Student: A tyrosine on one of the target's loops stands out at this site, near a helix bearing phenylalanines and charged side chains. The target is an archease domain-containing protein from Planctomycetota, possibly just one domain of it.

Target sequence: MYELFEHTADLGLRVRAADLDTLFAEAAACLFAAVVEDIGTVEPRTQVTVELAGTDREFLLFDWLRDLLLKSDEDHMVFGRFEVRVRDDGLTGTAWGEPFDPARHMLAHEVKAITYHELKVVRDGDGWLAEVIVDI

Starting minibinder, 91 residues: SYLLALYRAIKRVLEANRERVEAAARKVGVSAEEAEKDIKNGLRYLVDEGQLDEPEIDREAFEKRVGAQAWEALQASGLLPPFREAVRAMQ

Here is the predicted structure of the unmutated complex.
């Protein structure tokens, strides 16, 4: 699953998709599947949007995931559905979710931060691979 | 926005110092593309964590958040002084 350092365990996200839009949406789903045991329990009651500028795919992925994590923490939300359009000059993303409900949502991990460790967005055959380590 | 200006400053410093990036890559034993990635991520981290102007950067924290290879590439590149200048010019 994830590699452990001698004294600390972190969690890695690995995503493959045919295009960048799907890759970024699946990366967000992977992040929240690490936060909530069954992401399918998250109902799409409220949407939030993210607009980012930039040309570096790895910084865009990092900032996309970090912005969602910050919104989740600030508003006590969990997200379970995502759509992203990745452009040459940035991205527009939408996430749908609801306030965290301990009666319906089972916490898996507390994700403290997105890191730059092992951060990559690369071609993988006809598609794309993304990887990033998150701090738990 | 500040993040876009920061991203542009990082890219500008890397482009202006491509020979140093290539030399750092050779010194640490990775491709120039990989060294550039390591250095850009290290520079972004130092700004995000408020460590850019610290007299001694916390290596352990850096390596946990960016990676040990990125520490070596950033050190070998010698790009902290010109990058500090570029960030101050943003302000």
């Amino acid at each position: 699953m994830y590699e452990l350092f001698e004294h600390t365990a972190d969690l890695g996200l690995r995503v493959r998709a045919a295009d960048l839009d799907t890759l970024f949406a699946e990366a967000a789903a992977c992040l929240f599947a690490a936060v909530v045991e069954d992401i399918g329990t998250v109902e799409p009651r409220t949407q939030v949007t993210v607009e980012l500028a930039g040309t570096d795919r790895e910084f865009l992925l990092f900032d996309w995931l970090r912005d969602l994590l910050l919104k989740s923490d600030e508003d006590h939300m969990v997200f379970g559905r995502f759509e992203v359009r990745v452009r040459d000059d940035g991205l527009t993303g939408t996430a749908w979710g609801e306030p965290f409900d301990p009666a319906r949502h089972m916490l898996a991990h507390e994700v403290k931060a997105i890191t730059y460790h092992e951060l990559k967005v690369v071609r993988d055959g006809d598609g794309w691979l993304a990887e990033v380590i998150v701090d738990i | 926005s500040y993040l876009l200006a920061l991203y542009r400053a990082i890219k500008r410093v890397l482009e202006a110092n491509r020979e140093r990036v290539e030399a750092a890559a050779r010194k640490v034993g990775v491709s120039a593309e990989e060294a550039e990635k390591d250095i850009k991520n290290g520079l972004r981290y130092l700004v995000d964590e408020g460590q850019l102007d610290e007299p001694e950067i916390d290596r352990e924290a850096f390596e946990k958040r960016v990676g040990a290879q990125a520490w070596e590439a950033l050190q070998a590149s010698g790009l902290l002084p010109p990058f500090r200048e570029a960030v101050r010019a943003m302000q």

How does the binder sit there?

Tutor: Its helices 3 and 4 gather around that tyrosine, the target's Tyr116, while helices 1 and 3 cover the target's Phe59 and nearby acids. All structures and effects here come from comparing predicted interfaces, so none is measured. Each candidate makes one change to the binder and is judged against the baseline, the best design so far.

Student: What does G67Q do?

Tutor: It is expected to hurt badly. The binder's Gly67 sits in a loop, grazing the target's His117, and with glutamine the model cannot place the binder reliably. The loop may need glycine's small size or backbone freedom.

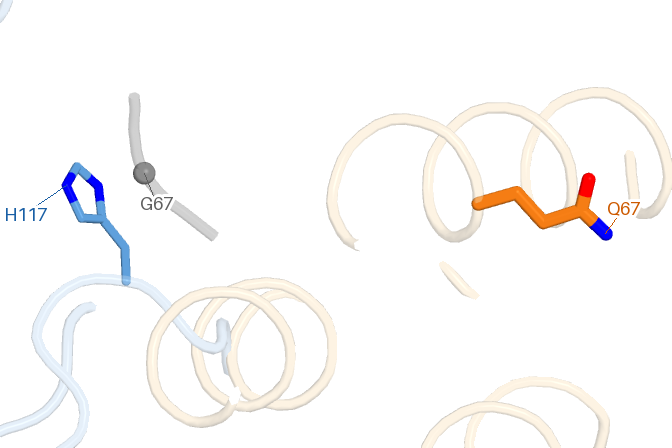
G67Q overlaid on the earlier design's pose near His117, with the old residue in gray, the new side chain in orange and the target in blue. In every panel, a dashed line is a polar contact in that particular model; the text counts only contacts that most of the models share.

Student: And E63D, in helix 4?

Tutor: The predicted effect is positive, so it enters the baseline. Either acid only brushes the target's His117, but the binder's neighboring Lys64 gains a backbone hydrogen bond to that histidine. The benefit may be indirect.

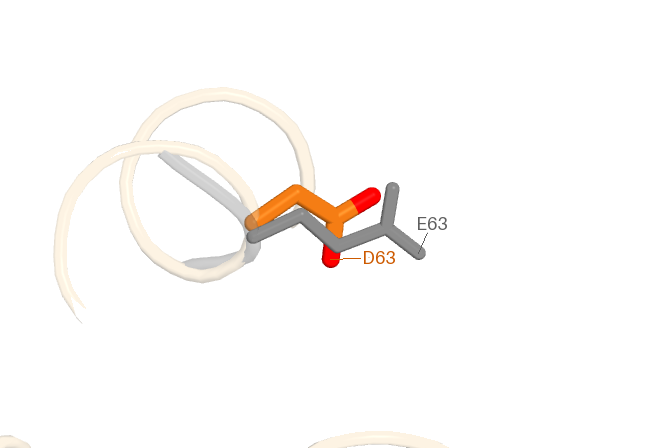
E63D, with no target residue near enough to be drawn.

Student: What about K37E, in helix 3?

Tutor: The modelled interface deteriorates sharply. The binder's Lys37 lies against the target's Glu58 and Lys120, forming a salt bridge with Glu58. Glutamate leaves no dependable pose, plausibly because it turns that attraction into repulsion.

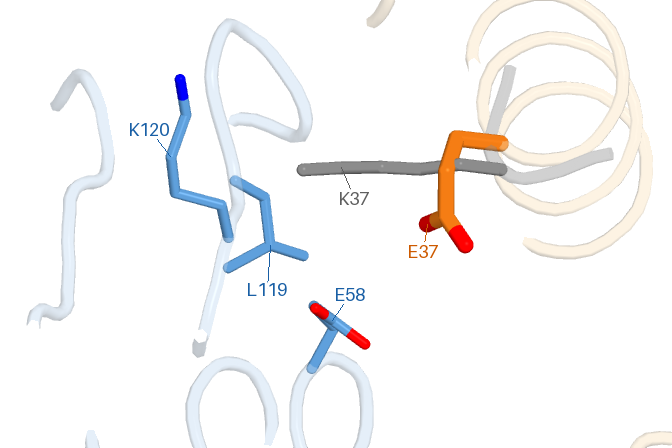
K37E beside the target's Glu58, Leu119 and Lys120.

Student: How does Y7R fare in helix 1?

Tutor: It underperforms in silico by a wide margin. The binder's Tyr7 rests on the target's Ala53, Gly54 and Phe59 and hydrogen-bonds to the target's Asp63. Arginine still meets Gly54 and Phe59, forms a salt bridge with that aspartate and hydrogen-bonds to the Ala53 backbone. These reasonable-looking contacts don't explain the loss.

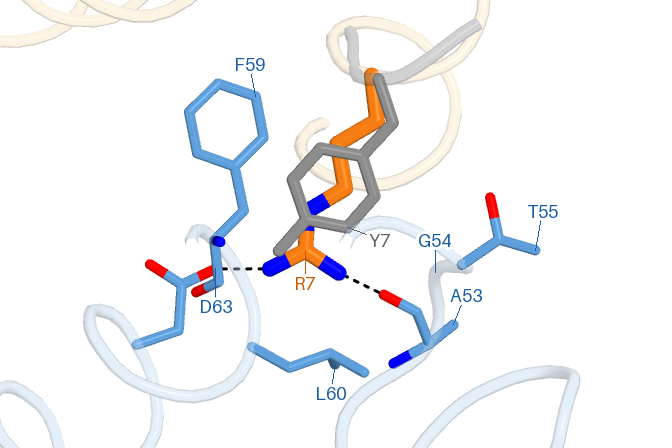
Y7R with the target's Ala53, Gly54, Phe59 and Asp63.

Student: Suppose the change is D48W, in helix 3.

Tutor: That is predicted to be deleterious. The binder's Asp48 makes a salt bridge with the target's Arg66 and a hydrogen bond to Tyr116. Tryptophan merely leans on Arg66, and its bulk apparently cannot replace those polar links.

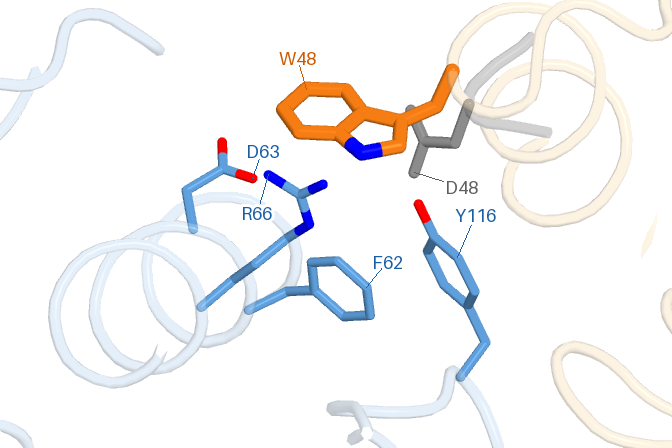
D48W near the target's Arg66 and Tyr116.

Student: What happens with K40S, on the same helix?

Tutor: It is expected to hurt. The binder's Lys40 lies across the target's Phe59 and pairs its charge with Asp56 and Glu58. Short, neutral serine loses the salt bridges and hardly reaches the ring, suggesting that length and charge both matter.

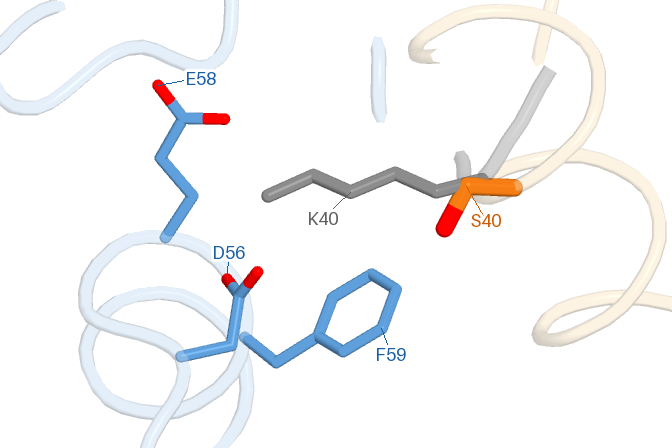
K40S facing the target's Asp56, Glu58 and Phe59.

Student: And R44M, a turn further along?

Tutor: The predicted effect is negative. The binder's Arg44 packs against the target's Phe59 and Tyr116, hydrogen-bonds to Tyr116 and forms a salt bridge with the target's Asp63, though it lies near the like-charged Arg66. Methionine keeps the packing and adds Phe62, but the lost polar bonds seem to count for more.

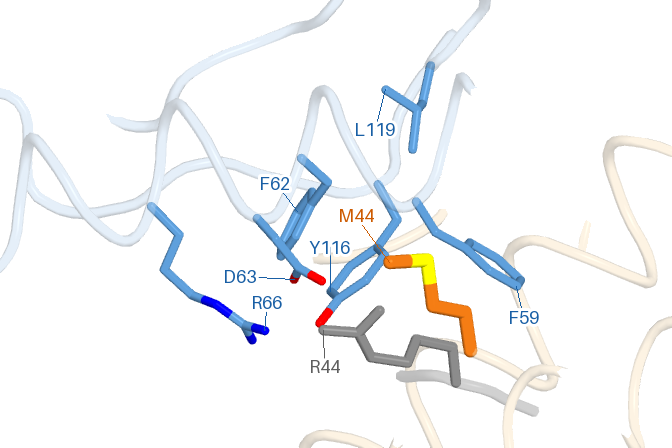
R44M among the target's Phe59, Phe62, Asp63, Arg66 and Tyr116.

Student: What does V66L bring in helix 4?

Tutor: The modelled interface deteriorates severely. The binder's Val66 nestles against the target's Tyr116, whereas leucine yields no trustworthy placement. Both are hydrophobic, so the trouble may be size or shape.

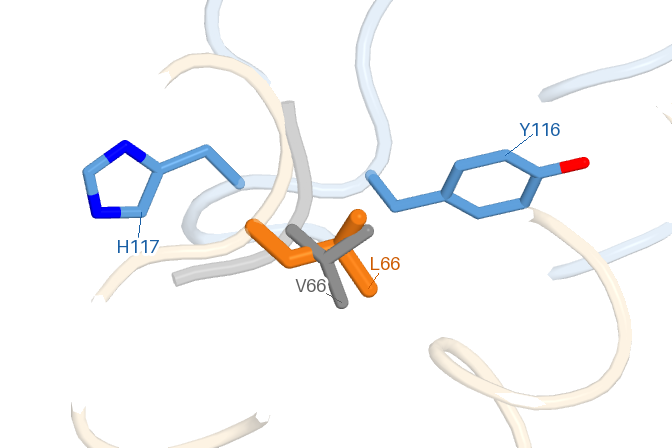
V66L next to the target's Tyr116 and His117.

Student: How about N41F, in helix 3?

Tutor: It is expected to help greatly, and joins E63D in the baseline. The binder's Asn41 packs only against the target's Tyr116. Phenylalanine keeps that contact and reaches Glu58, Phe59 and Leu119 too. The ring probably fills a largely hydrophobic hollow between the target's helix and loop.

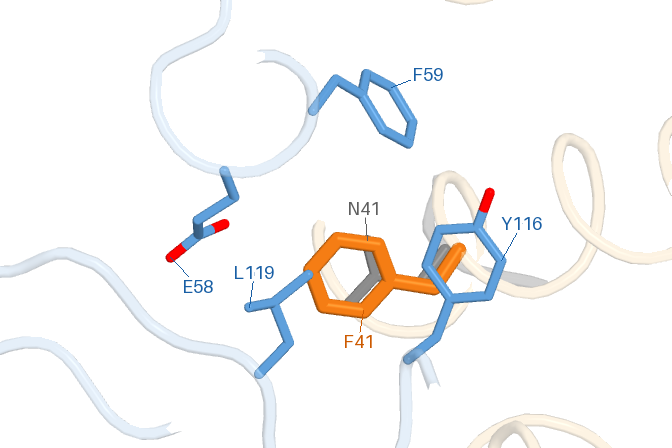
N41F amid the target's Glu58, Phe59, Tyr116 and Leu119.

Student: What is the outcome for K40D?

Tutor: It is predicted to be strongly deleterious. Aspartate still touches the target's Phe59, but replaces lysine's salt bridges to Asp56 and Glu58 with a charge that likely repels them. Helix 1 also loses its packing against the target's Ala53 and Phe59.

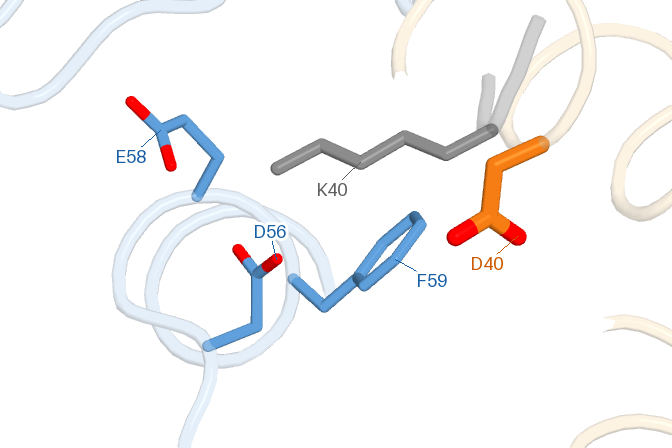
K40D opposite the target's Asp56, Glu58 and Phe59.

Student: And R44D?

Tutor: This candidate underperforms heavily in silico. Arginine's links to the target's Phe59, Asp63 and Tyr116 give way to an uncertain pose. Aspartate presumably lacks the reach that methionine retains, and may also repel the target's Asp63.

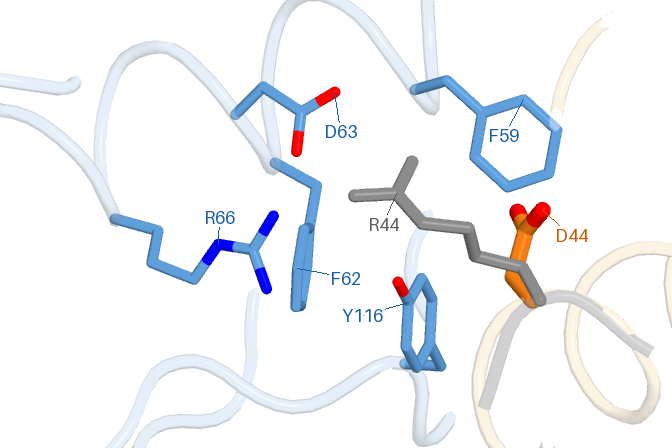
R44D overlaid on the earlier design's pose, with the target's Phe59, Asp63, Arg66 and Tyr116.

Student: What comes of Y7E?

Tutor: The modelled interface improves, and the change is carried forward. In this baseline the binder's Tyr7 only packs against the target's Gly54 and Phe59. Glutamate keeps both contacts and hydrogen-bonds to the Thr55 side chain and the backbone of Thr55 and Asp56. A carboxylate suits exposed backbone NH groups, which may be why it serves this loop better than tyrosine or arginine. The binder's Lys64 loses its backbone bond to the target's His117.

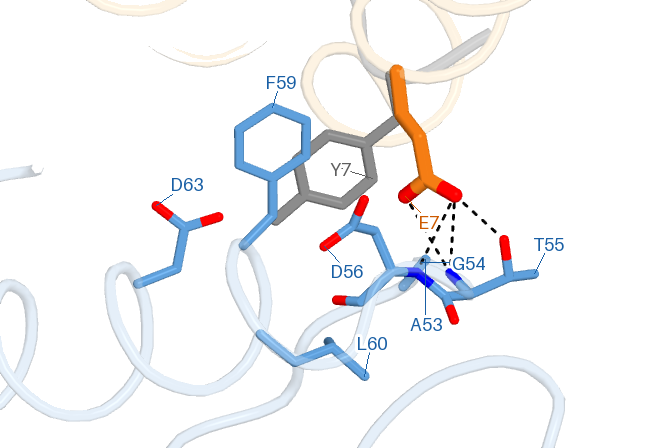
Y7E by the target's Gly54, Thr55, Asp56 and Phe59.

Student: Does D63N alter anything?

Tutor: It is predicted to be neutral, so the binder keeps aspartate. Asparagine skims the target's His117 just as aspartate does, suggesting the charge is dispensable.

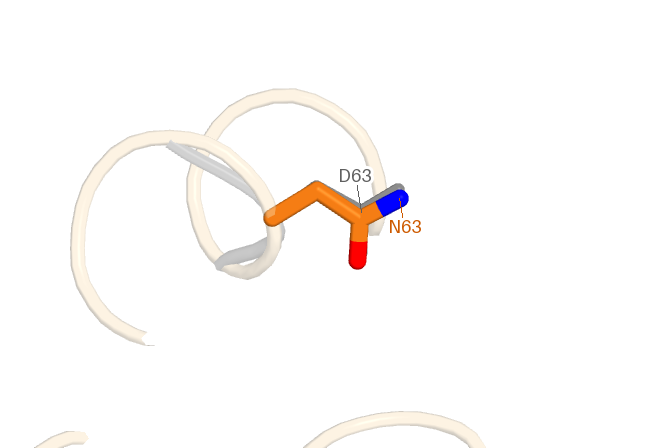
D63N, with no target residue within drawing range.

Student: And D63H?

Tutor: The modelled interface is essentially unchanged, and aspartate stays. Histidine makes the same glancing contact with the target's His117. Since these different side chains tie, aspartate's earlier gain may reflect removing glutamate, though the contacts don't show why.

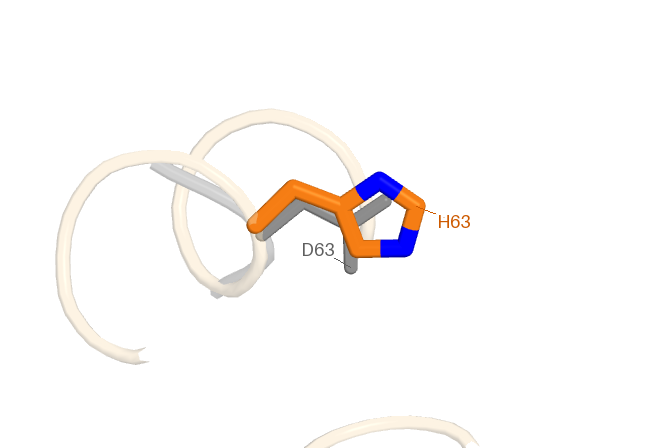
D63H, with no target residue close enough to appear.

Student: What about L4V, in helix 1?

Tutor: It is expected to make little difference, so leucine remains. Both side chains rest on the target's Ala53, and a smaller hydrophobic group seems sufficient there.

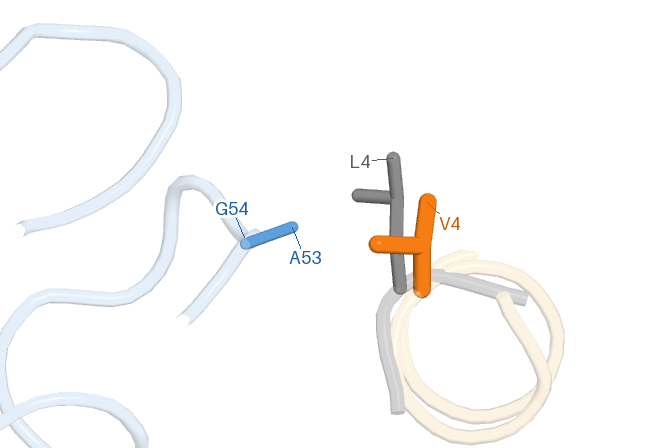
L4V alongside the target's Ala53 and Gly54.

Student: And S1T, at the binder's N-terminus?

Tutor: The predicted effect is neutral, and it is not adopted. Serine and threonine each scarcely reach the target's Ala53, so the added methyl has little to engage.

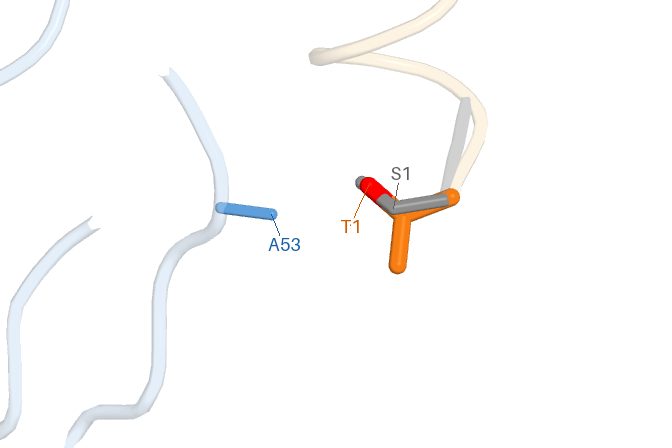
S1T near the target's Ala53.

Student: How does K40Y compare?

Tutor: It is expected to hurt considerably. Tyrosine packs against the target's Phe59 but gives up lysine's salt bridges to Asp56 and Glu58. The binder's Glu7 and Ile10 lose some packing too. Serine, aspartate and tyrosine all lack positive charge, the likeliest common cause of their losses.

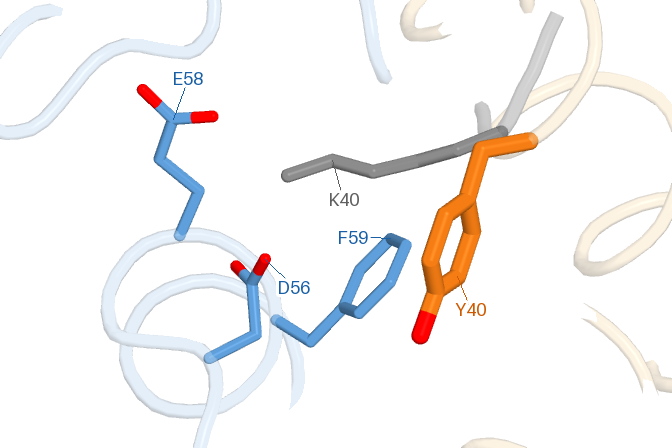
K40Y with the target's Asp56, Glu58 and Phe59.

Student: What does R65F do in helix 4?

Tutor: It performs about equally in silico, so arginine stays. The binder's Arg65 lies on the target's Thr115, forms a salt bridge with Asp135 and makes backbone-to-backbone hydrogen bonds with Tyr116 and His117. Phenylalanine trades the salt bridge for packing, and the binder's Lys64 loses its pairing with the target's Asp10. The backbone bonds survive and may matter more than the side chain.

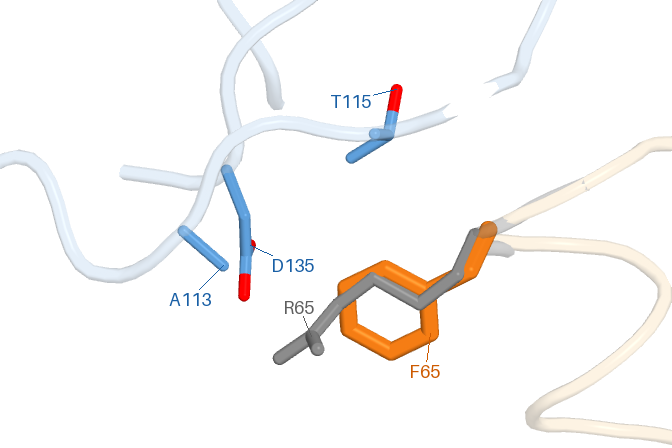
R65F beside the target's Ala113, Thr115 and Asp135.

Student: Which design comes out best overall?

Tutor: The one carrying E63D, N41F and Y7E. It far outperforms the starting design in silico, and its interface is predicted with confidence.

Final sequence: SYLLALERAIKRVLEANRERVEAAARKVGVSAEEAEKDIKFGLRYLVDEGQLDEPEIDREAFDKRVGAQAWEALQASGLLPPFREAVRAMQ

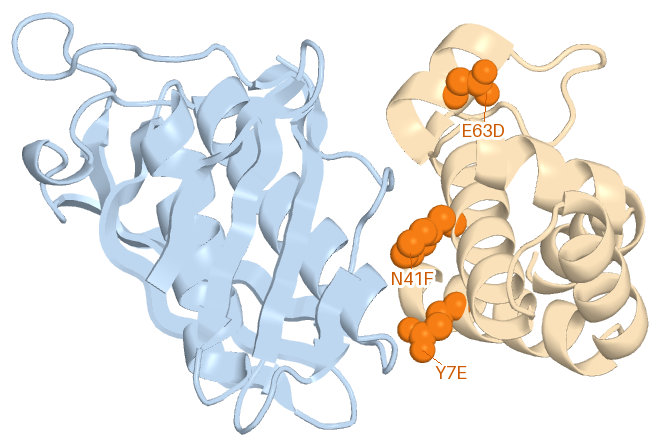
The whole final complex, with the target in pale blue, the binder in pale orange and the side chains that differ from the start as orange spheres.

Student: So what does this target want from a binder?

Tutor: The predictions favor close packing around the target's Phe59 and Tyr116, ringed by matched polar partners. On the binder, that means phenylalanine at 41 between those rings, compact valine at 66 against Tyr116, and glycine in the loop at 67. Lysines at 37 and 40 answer the target's Asp56 and Glu58 patch, arginine at 44 reaches the target's Asp63 and Tyr116, and aspartate at 48 links the target's Arg66 and Tyr116. Glutamate at 7 suits the backbone of the target's Thr55 and Asp56.

Binder positions 1, 4 and 65 tolerate the alternatives tried, with 65 retaining its backbone bonds, and 63 accepts aspartate, asparagine or histidine. The predictions disfavor acids at 37, 40 or 44, uncharged replacements at 40, 44 or 48, arginine at 7, glutamate at 63, and larger side chains at 66 or 67.